Designing an antibody Fv against a Streptomycetaceae DUF3618 protein

One arginine stands out on the helical, highly charged site of this target, a DUF3618 domain-containing protein from Streptomycetaceae. In the starting complex, the antibody's heavy chain lays tyrosines against it and meets its charge with a glutamate.

Target sequence: MVDAVGEAERQVRENALPKARDSARERVPEKEEAALLGALAGLVESIGELAGAVGGRVTNRGTARTYTGAGRRLRSEAGNLRGDEDETAARSR

Starting Fv: VH: QVQLVQSGAEVKKPGASVKVSCKASGYTFTRYYINWVRQAPGQGLEWMGEISLKYNITYYDEKFQGRVTMTRDTSISTAYMELSRLRSDDTAVYYCARTYGGAGTRMDYWGQGTTVTVSS VL: DIQMTQSPSFLSASVGDRVTITCRASQSVGNYLAWYQQKPEKAPKRLIYKASNLASGVPSRFSGSGSGTEFTLTISSLQPEDFATYYCQQSFEQPLTFGQGTKLEIK

Modelled complex:
């Protein structure tokens, strides 16, 4: 589990983030904005569900509540991104 | 067009169970959560719980824990809510609502409601 | 549980009026606050999410504001179709809770 989480973090840090920070890149076209929001929402949602699952496996009850609380709010923010994705896609059509 | 169509009204006796269905159309079913919300006659809205349709994970209000079961069948884009050991104060309209994420962040489309009446 | 209290519970107003409905949370909910409109014998309809974001298809006369424990729904120029009951709802923590509702009637 720790190795799999570490690999996911590495992919974001080494691949996605440098591309997003590249100041020489053109602005994201409006149509591609929806795809970007959708991908980001999926990632955030998966992290939220993972945090909840990890919370169920830790022995410290305070730590468990921290994990499940953070997971809930991440799933909520993924939902916000999902809503923005749907509205962006609708404007492009 | 997004649409949530619920099963018809039910009349039940105390101690029985009810299972309400919510059939979704017009969107990718597993991208969203389904929340169940009920409204007793003349009362406000009460959240019962939610199901992650992608992960098949449920989150229930503690007061329904042990009596409620939320399930889904992705092959027919349908969510279900079953409430057991019914009491007269379970009389309500039961709604399913689609949300963009967990915790009911944006309940954007609602089913028409299913009236469940629990009486002797 | 986080209690949500709306004020007023009942409001009577005329077409064209500016209407304000308030919602108070018993503890901070950040911006995890939504507003819904419900007409008699109908399912609720989304209006506002994240405290201040107007949902798609909702007229621009509706707006939301606030954060933490105090929130406001405003209708800038009341229309006849705005006759409904309005609910606030927090999504900061489980269980999700709704305000008791504000019934808005047109004079």
């Amino acid at each position: 589990m720790v190795d799999a989480v570490g690999e996911a973090e590495r992919q974001v840090r080494e691949n996605a983030l440098p591309k997003a920070r590249d100041s020489a890149r053109e602005r994201v076209p409006e149509k591609e904005e929806a795809a970007l929001l959708g991908a980001l929402a999926g990632l955030v949602e998966s992290i939220g569900e993972l945090a909840g699952a990890v919370g169920g496996r830790v022995t410290n009850r305070g730590t468990a509540r921290t994990y499940t609380g953070a997971g809930r709010r991440l799933r909520s923010e993924a939902g916000n991104l999902r809503g923005d994705e749907d509205e962006t896609a609708a404007r492009s059509r | 067009q997004v649409q949530l169509v619920q099963s018809g009204a039910e009349v039940k006796k105390p101690g029985a169970s009810v299972k309400v269905s919510c059939k979704a159309s017009g969107y990718t079913f597993t991208r969203y959560y389904i929340n169940w919300v009920r409204q007793a006659p003349g009362q406000g809205l009460e959240w019962m719980g939610e199901i992650s349709l992608k992960y098949n994970i449920t989150y229930y209000d503690e007061k329904f824990q042990g009596r409620v079961t939320m399930t889904r069948d992705t092959s027919i884009s349908t969510a279900y809510m079953e409430l057991s050991r019914l009491r007269s104060d379970d009389t309500a309209v039961y709604y399913c609502a689609r949300t963009y994420g967990g915790a009911g962040t944006r309940m954007d489309y609602w089913g028409q409601g299913t009236t469940v009446t629990v009486s002797s | 549980d986080i209690q949500m209290t709306q004020s007023p519970s009942f409001l009577s107003a005329s077409v064209g009026d500016r209407v304000t409905i308030t919602c108070r949370a018993s503890q901070s909910v950040g911006n995890y606050l939504a507003w819904y409109q419900q007409k008699p014998e109908k399912a609720p309809k989304r209006l506002i999410y994240k405290a201040s974001n107007l949902a798609s298809g909702v007229p621009s006369r509706f707006s939301g504001s606030g954060s933490g424990t105090e929130f406001t729904l405003t209708i800038s120029s009341l229309q006849p179709e705005d006759f409904a009951t309005y609910y606030c709802q927090q999504s900061f923590e489980q269980p999700l809770t709704f305000g008791q509702g504000t019934k808005l009637e047109i004079k």

All structures and binding changes here are computed predictions, not measurements. Antibody residues are marked heavy or light and numbered sequentially along each chain; unmarked residues, such as that arginine, Arg75, are the target's. Each variant is built from and compared with the template, the best design so far.

Variant 1. Heavy Y59K with light K50S is predicted to bind far worse. In the template, heavy Tyr59 in CDR-H2 hydrogen-bonds to Glu49 and rests against Arg75, while light Lys50 only grazes Asn80. The variant cannot be placed reliably on the target. Trading a ring for a positive charge beside Arg75 is a plausible cause, but neither swap is isolated.

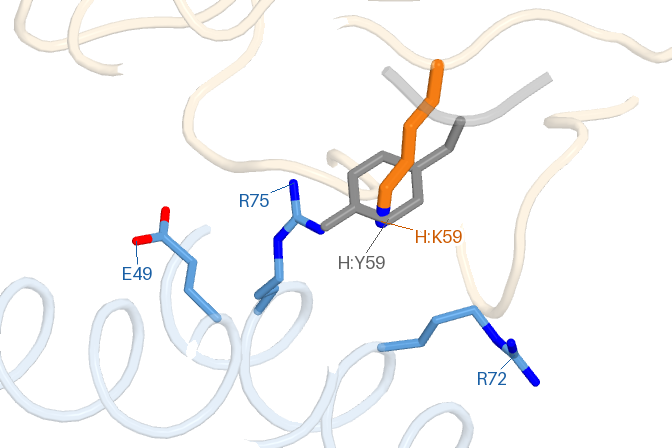
Heavy Y59K near Glu49, Arg72 and Arg75, with the old side chain gray, the new one orange and target residues blue. In every panel, a dashed line is a polar contact in that particular model; a bond that most other predictions lack is treated as absent in the text.

Variant 2. Heavy A103G is predicted to stabilize the complex and enters the template. The CDR-H3 alanine lies against Arg72, whereas glycine only brushes Arg72, Arg75 and Ser76. Light Leu96 now meets Arg72, light Phe92 gains a backbone hydrogen bond to Arg73, and light Arg46 pairs with Glu87. Removing the methyl group may let the light chain settle closer.

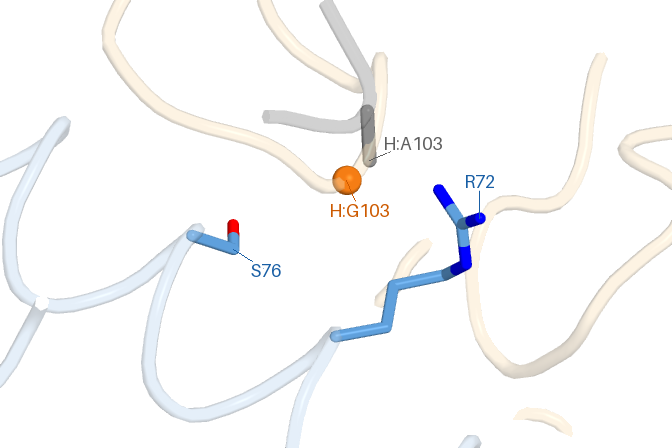
Heavy A103G beside target Arg72 and Ser76.

Variant 3. With heavy R31Y/Y59A and light Y49W/F92M, predicted affinity is far lower. The swaps remove the rings that heavy Tyr59 and light Phe92 lay against Arg75 and Arg73, and enlarge a light framework residue near Asp84. No dependable structure emerges, so the loss cannot be apportioned.

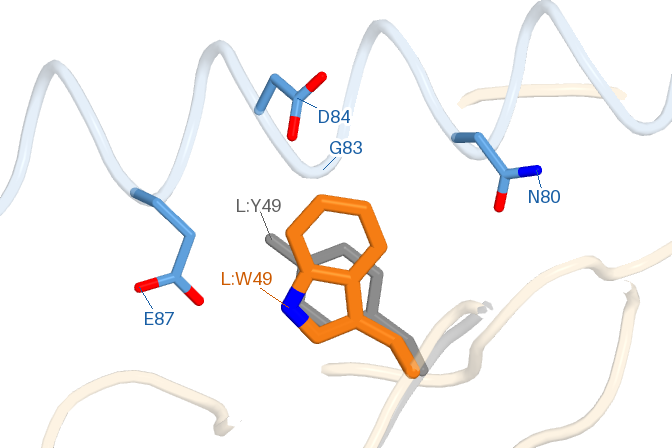
Light Y49W near target Asn80, Gly83, Asp84 and Glu87, with the old binder overlaid on the new pose.

Variant 4. Heavy R31K with light Y32I is predicted to destabilize the complex severely. The heavy swap keeps a positive charge near Arg82. Light Tyr32 in CDR-L1 lies against Arg73 and Ser76 and hydrogen-bonds to Glu77, a bond isoleucine's side chain cannot make. That seems the costlier change, although the new binding geometry is uncertain.

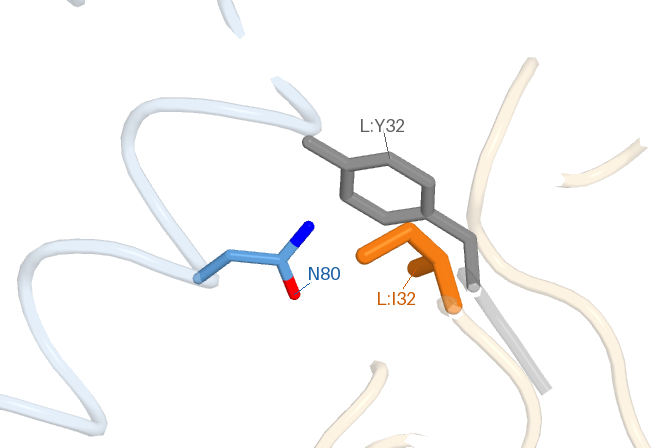
Light Y32I near target Asn80, with the old binder overlaid on the new pose.

Variant 5. Heavy R31K/Y32F/G103R with light Y49F is predicted to bind much worse. Heavy Tyr32 loses the hydroxyl that bonds to Asp86, and heavy position 103 gains bulk and positive charge near Arg72 and Arg75. Either could hurt, but there is no trustworthy complex to inspect.

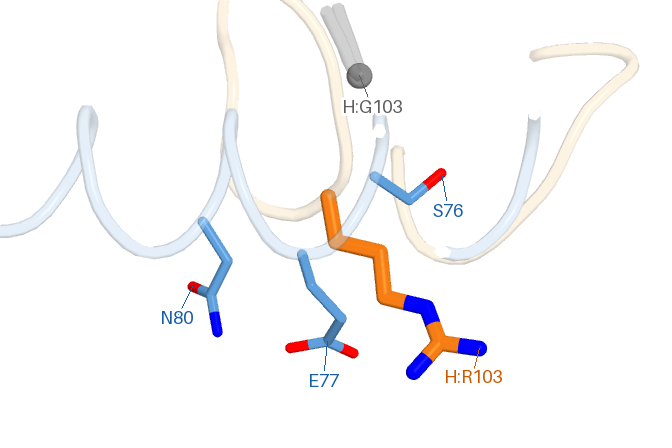
Heavy G103R near target Ser76, Glu77 and Asn80, with the old binder overlaid on the new pose.

Variant 6. For heavy S52R with light F92M, predicted affinity is much lower. The small heavy Ser52 sits at the edge of Glu49, where arginine may not fit despite its complementary charge. Methionine also removes the ring against Arg73. The model finds no convincing arrangement, leaving both explanations open.

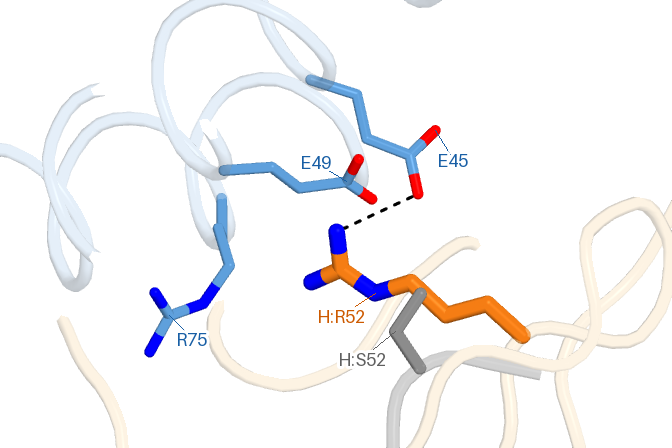
Heavy S52R beside target Glu45, Glu49 and Arg75.

Variant 7. Light E93D leaves predicted affinity about the same and is not kept. In CDR-L3, the glutamate scarcely reaches Arg72, while the shorter aspartate forms a salt bridge with Arg73. A new salt bridge need not pay, perhaps because both charges must shed water to form it.

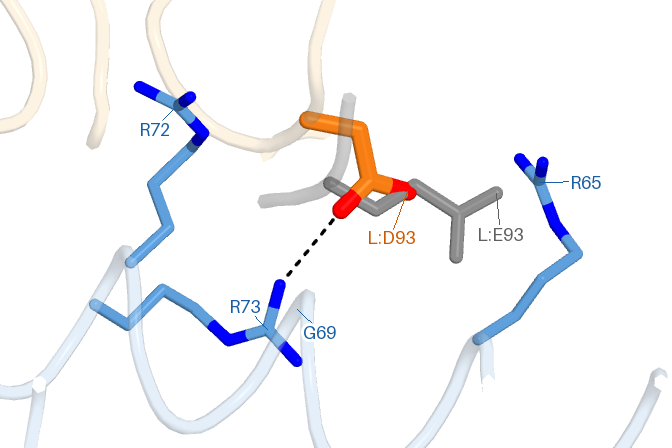
Light E93D among target Arg65, Gly69, Arg72 and Arg73.

Variant 8. Heavy Y33F/Y59T with light Y49V/E93D is predicted to destabilize the complex greatly. Both heavy tyrosines hydrogen-bond to Glu49 and flank Arg75. Phenylalanine lacks the hydroxyl, and threonine lacks the ring and reach. Disrupting this cluster is a likely cause, though the swaps are combined and the variant's placement is unreliable.

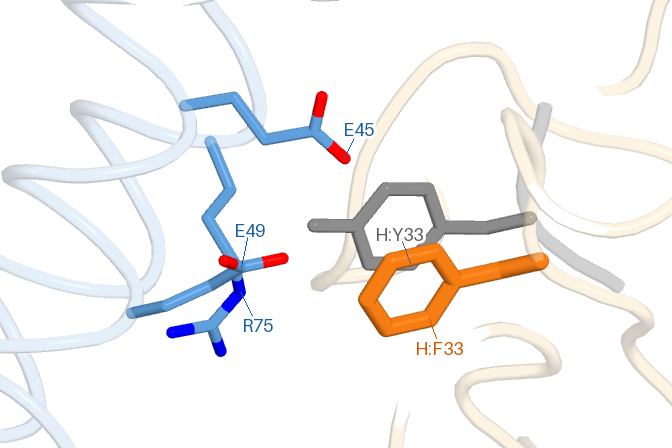
Heavy Y33F beside target Glu45, Glu49 and Arg75.

Variant 9. Heavy K54R with light F92Y is predicted to bind about as well, so the template stands. Heavy Arg54 gains a salt bridge to Glu45 but, like the lysine, sits near the positive Arg82. Light Tyr92 preserves the packing and backbone bond at Arg73, suggesting that either ring serves.

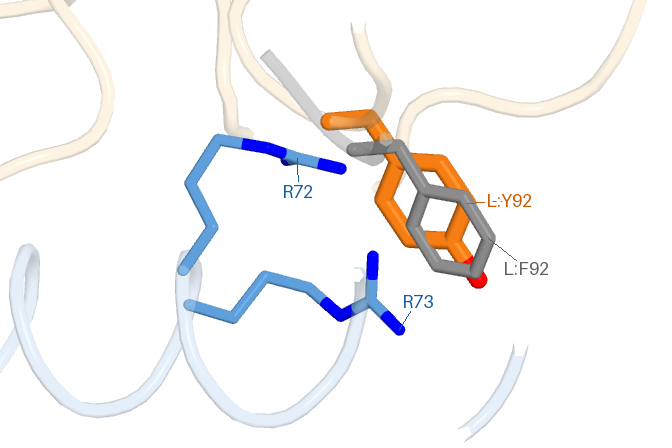
Light F92Y beside target Arg72 and Arg73.

Variant 10. Heavy R106K lowers predicted affinity. This CDR-H3 arginine hydrogen-bonds to Asn80, lies against Gly83 and pairs with Asp84 and Glu87. Lysine merely skims Asn80, and light Arg46 also loses Glu87. In this template, arginine's broad guanidinium group seems to hold a network that lysine does not.

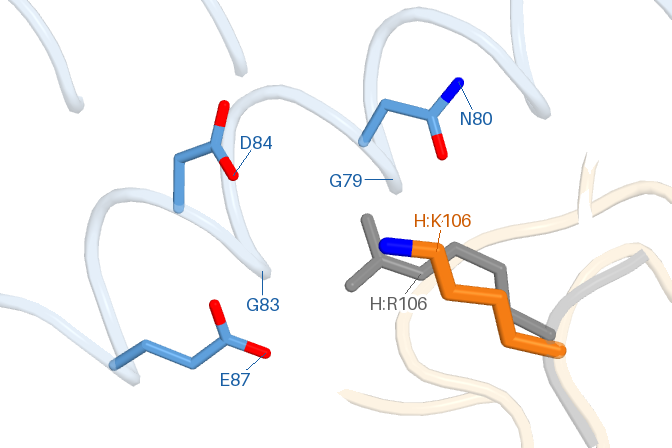
Heavy R106K near target Asn80, Gly83, Asp84 and Glu87.

Variant 11. Heavy G104N with light Q94D is predicted to bind better and becomes the template. Light Asp94 replaces glutamine's hydrogen bond to Arg72 with a salt bridge, while heavy position 104 has no lasting contact before or after. Heavy Tyr33 and Tyr59 gain hydrogen bonds to Glu45 and Arg75, respectively; heavy Glu50 loses its bridge to Arg75, and heavy Arg106 its bond to the Asn80 backbone. The new charge pair may explain the gain, but neither swap is tested alone.

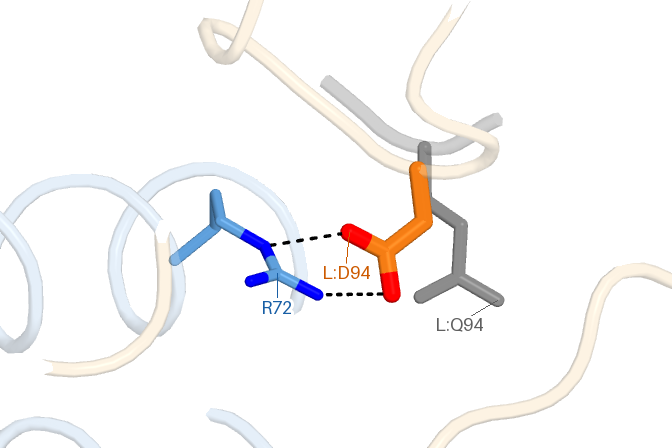
Light Q94D beside target Arg72.

Variant 12. Heavy Y59W with light S56Y is predicted to destabilize the complex. Tryptophan lies against Glu49 and Arg75 but loses tyrosine's hydrogen bonds to both, and light Tyr56 adds only a glancing contact with Thr88. Heavy Glu50 regains Arg75, apparently without making up for the missing hydroxyl.

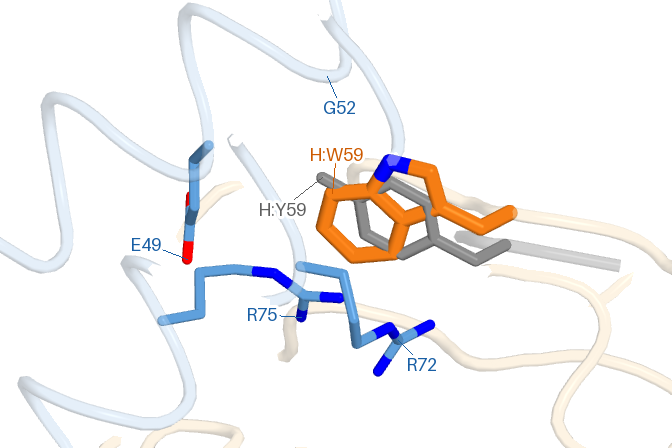
Heavy Y59W among target Glu49, Gly52, Arg72 and Arg75.

Variant 13. With heavy E50Y, predicted affinity is lower. A salt bridge to Arg72 gives way to a hydrogen bond to Arg75. Heavy Tyr59 loses its own bond to Arg75, and light Tyr32 and Phe92 lose interactions with Arg73. The lost charge and added bulk seem to outweigh new contacts at Asp84 and Asp86.

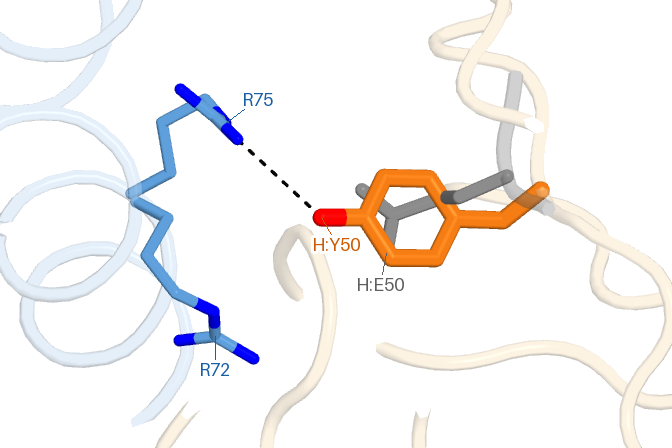
Heavy E50Y beside target Arg72 and Arg75.

Variant 14. Heavy R106K, tried on the current template, leaves predicted affinity essentially unchanged and is not kept. By now the arginine only hydrogen-bonds to Asn80, and lysine makes no persistent contact. The swap probably costs less than in variant 10 because there is less to lose.

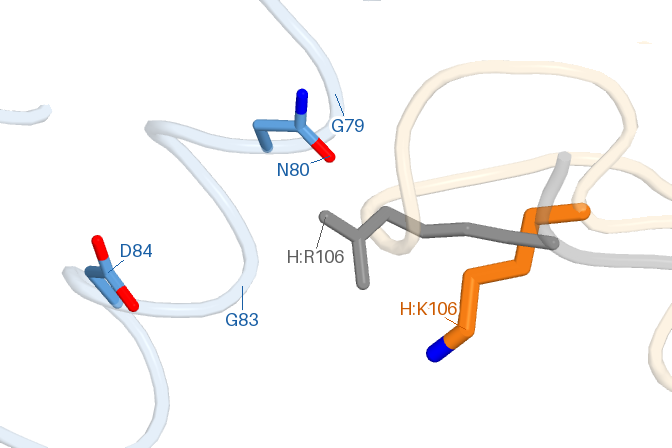
Heavy R106K near target Gly79, Asn80, Gly83 and Asp84.

Variant 15. Heavy Y55H with light E93D is predicted to bind much as before, and the template stays. Histidine keeps the packing against Glu45 and Glu49, gives up Ser46 and adds a hydrogen bond to Glu49. Light Asp93 loses the glutamate's bridge to Arg65. These gains and losses may cancel.

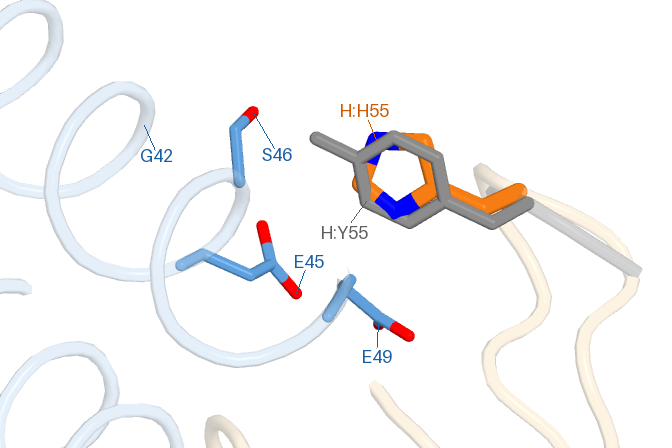
Heavy Y55H beside target Gly42, Glu45, Ser46 and Glu49.

Variant 16. Heavy Y100V has little effect on predicted affinity and is not adopted. The tyrosine covers Gly79, Arg82 and Gly83 and bonds to Asp86; valine retains only Gly79, while heavy Tyr33 gains packing against Glu45. The contacts do not explain why this costs so little.

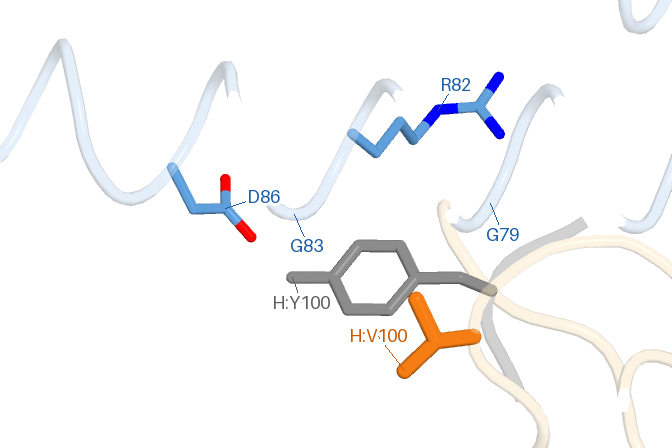
Heavy Y100V near target Gly79, Arg82, Gly83 and Asp86.

Variant 17. Heavy R106K with light N53T/A55E/E93D gives higher predicted affinity, and all four swaps enter the template. In place of arginine's bond to Asn80, heavy Lys106 lies against Gly83 and bridges to Asp84 and Glu87. Light position 93 switches its salt bridge from Arg65 to Arg73, and heavy Asn104 and Thr105 engage Ser76. Light positions 53 and 55 in CDR-L2 still make no consistent target contact. Since neither heavy R106K nor light E93D helps alone, the gain may depend on the combination or on indirect effects from CDR-L2.

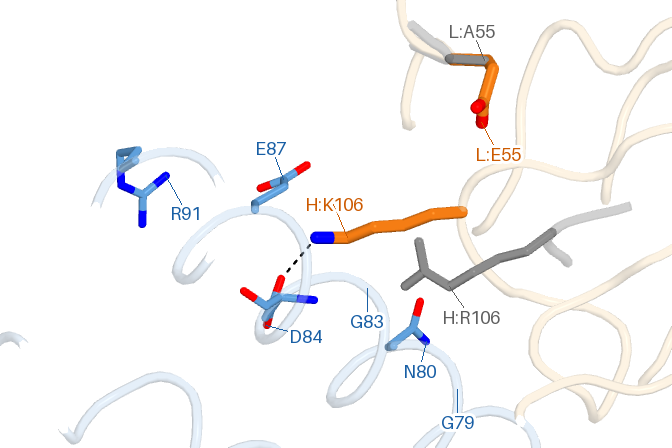
Heavy R106K and light A55E with target Asn80, Gly83, Asp84, Glu87 and Arg91.

Variant 18. Heavy Y32K is predicted to bind worse. The CDR-H1 tyrosine hydrogen-bonds to Asp86, whereas lysine hardly reaches it, and several contacts shift elsewhere. A well-placed hydroxyl appears to be worth more here than an opposite charge that fails to pair.

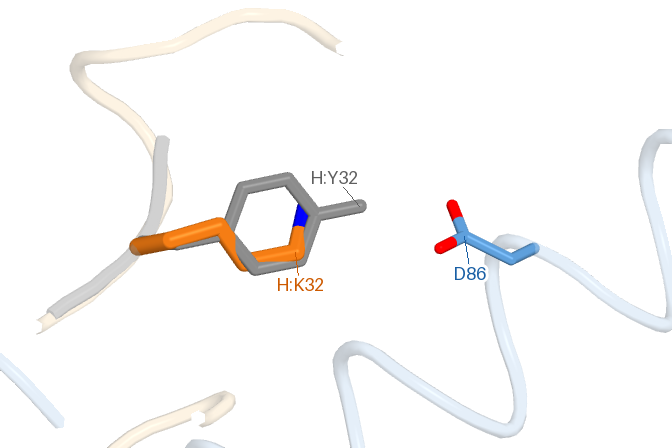
Heavy Y32K beside target Asp86.

The best design is variant 17, which is predicted to bind far better than the start, with a confidently modelled interface. It carries heavy A103G/G104N/R106K and light N53T/A55E/E93D/Q94D.

Final Fv: VH: QVQLVQSGAEVKKPGASVKVSCKASGYTFTRYYINWVRQAPGQGLEWMGEISLKYNITYYDEKFQGRVTMTRDTSISTAYMELSRLRSDDTAVYYCARTYGGGNTKMDYWGQGTTVTVSS VL: DIQMTQSPSFLSASVGDRVTITCRASQSVGNYLAWYQQKPEKAPKRLIYKASTLESGVPSRFSGSGSGTEFTLTISSLQPEDFATYYCQQSFDDPLTFGQGTKLEIK

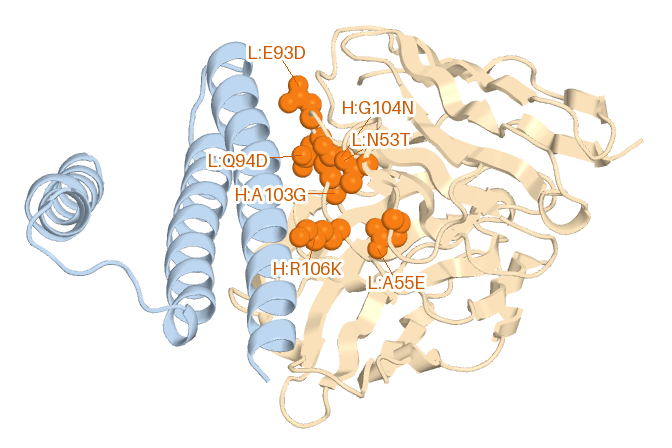
The final complex, with the target pale blue, the binder pale orange and side chains that differ from the start as orange spheres.

Against this target, the predictions favor aromatic rings laid along the arginines, with hydroxyls reaching nearby acids. Heavy Tyr33 and Tyr59 do this at Arg75 and Glu49, and light Tyr32 at Arg73 and Glu77, supported by phenylalanine or tyrosine at light 92. They also favor acids at heavy 50 and light 94 facing Arg72, glycine at heavy 103, and tyrosine at heavy 32 for Asp86. A positive side chain at heavy 106 suits Asp84 and Glu87, with the choice of arginine or lysine depending on the rest of the design.

Heavy 54, 55 and 100 and light 93 appear to tolerate the swaps tried. The predictions argue directly against lysine at heavy 32 and tyrosine at heavy 50. They also disfavor replacing heavy Tyr33, heavy Tyr59 or light Tyr32, placing methionine at light 92, or putting arginine at heavy 52 or 103, although that evidence comes only from combined swaps.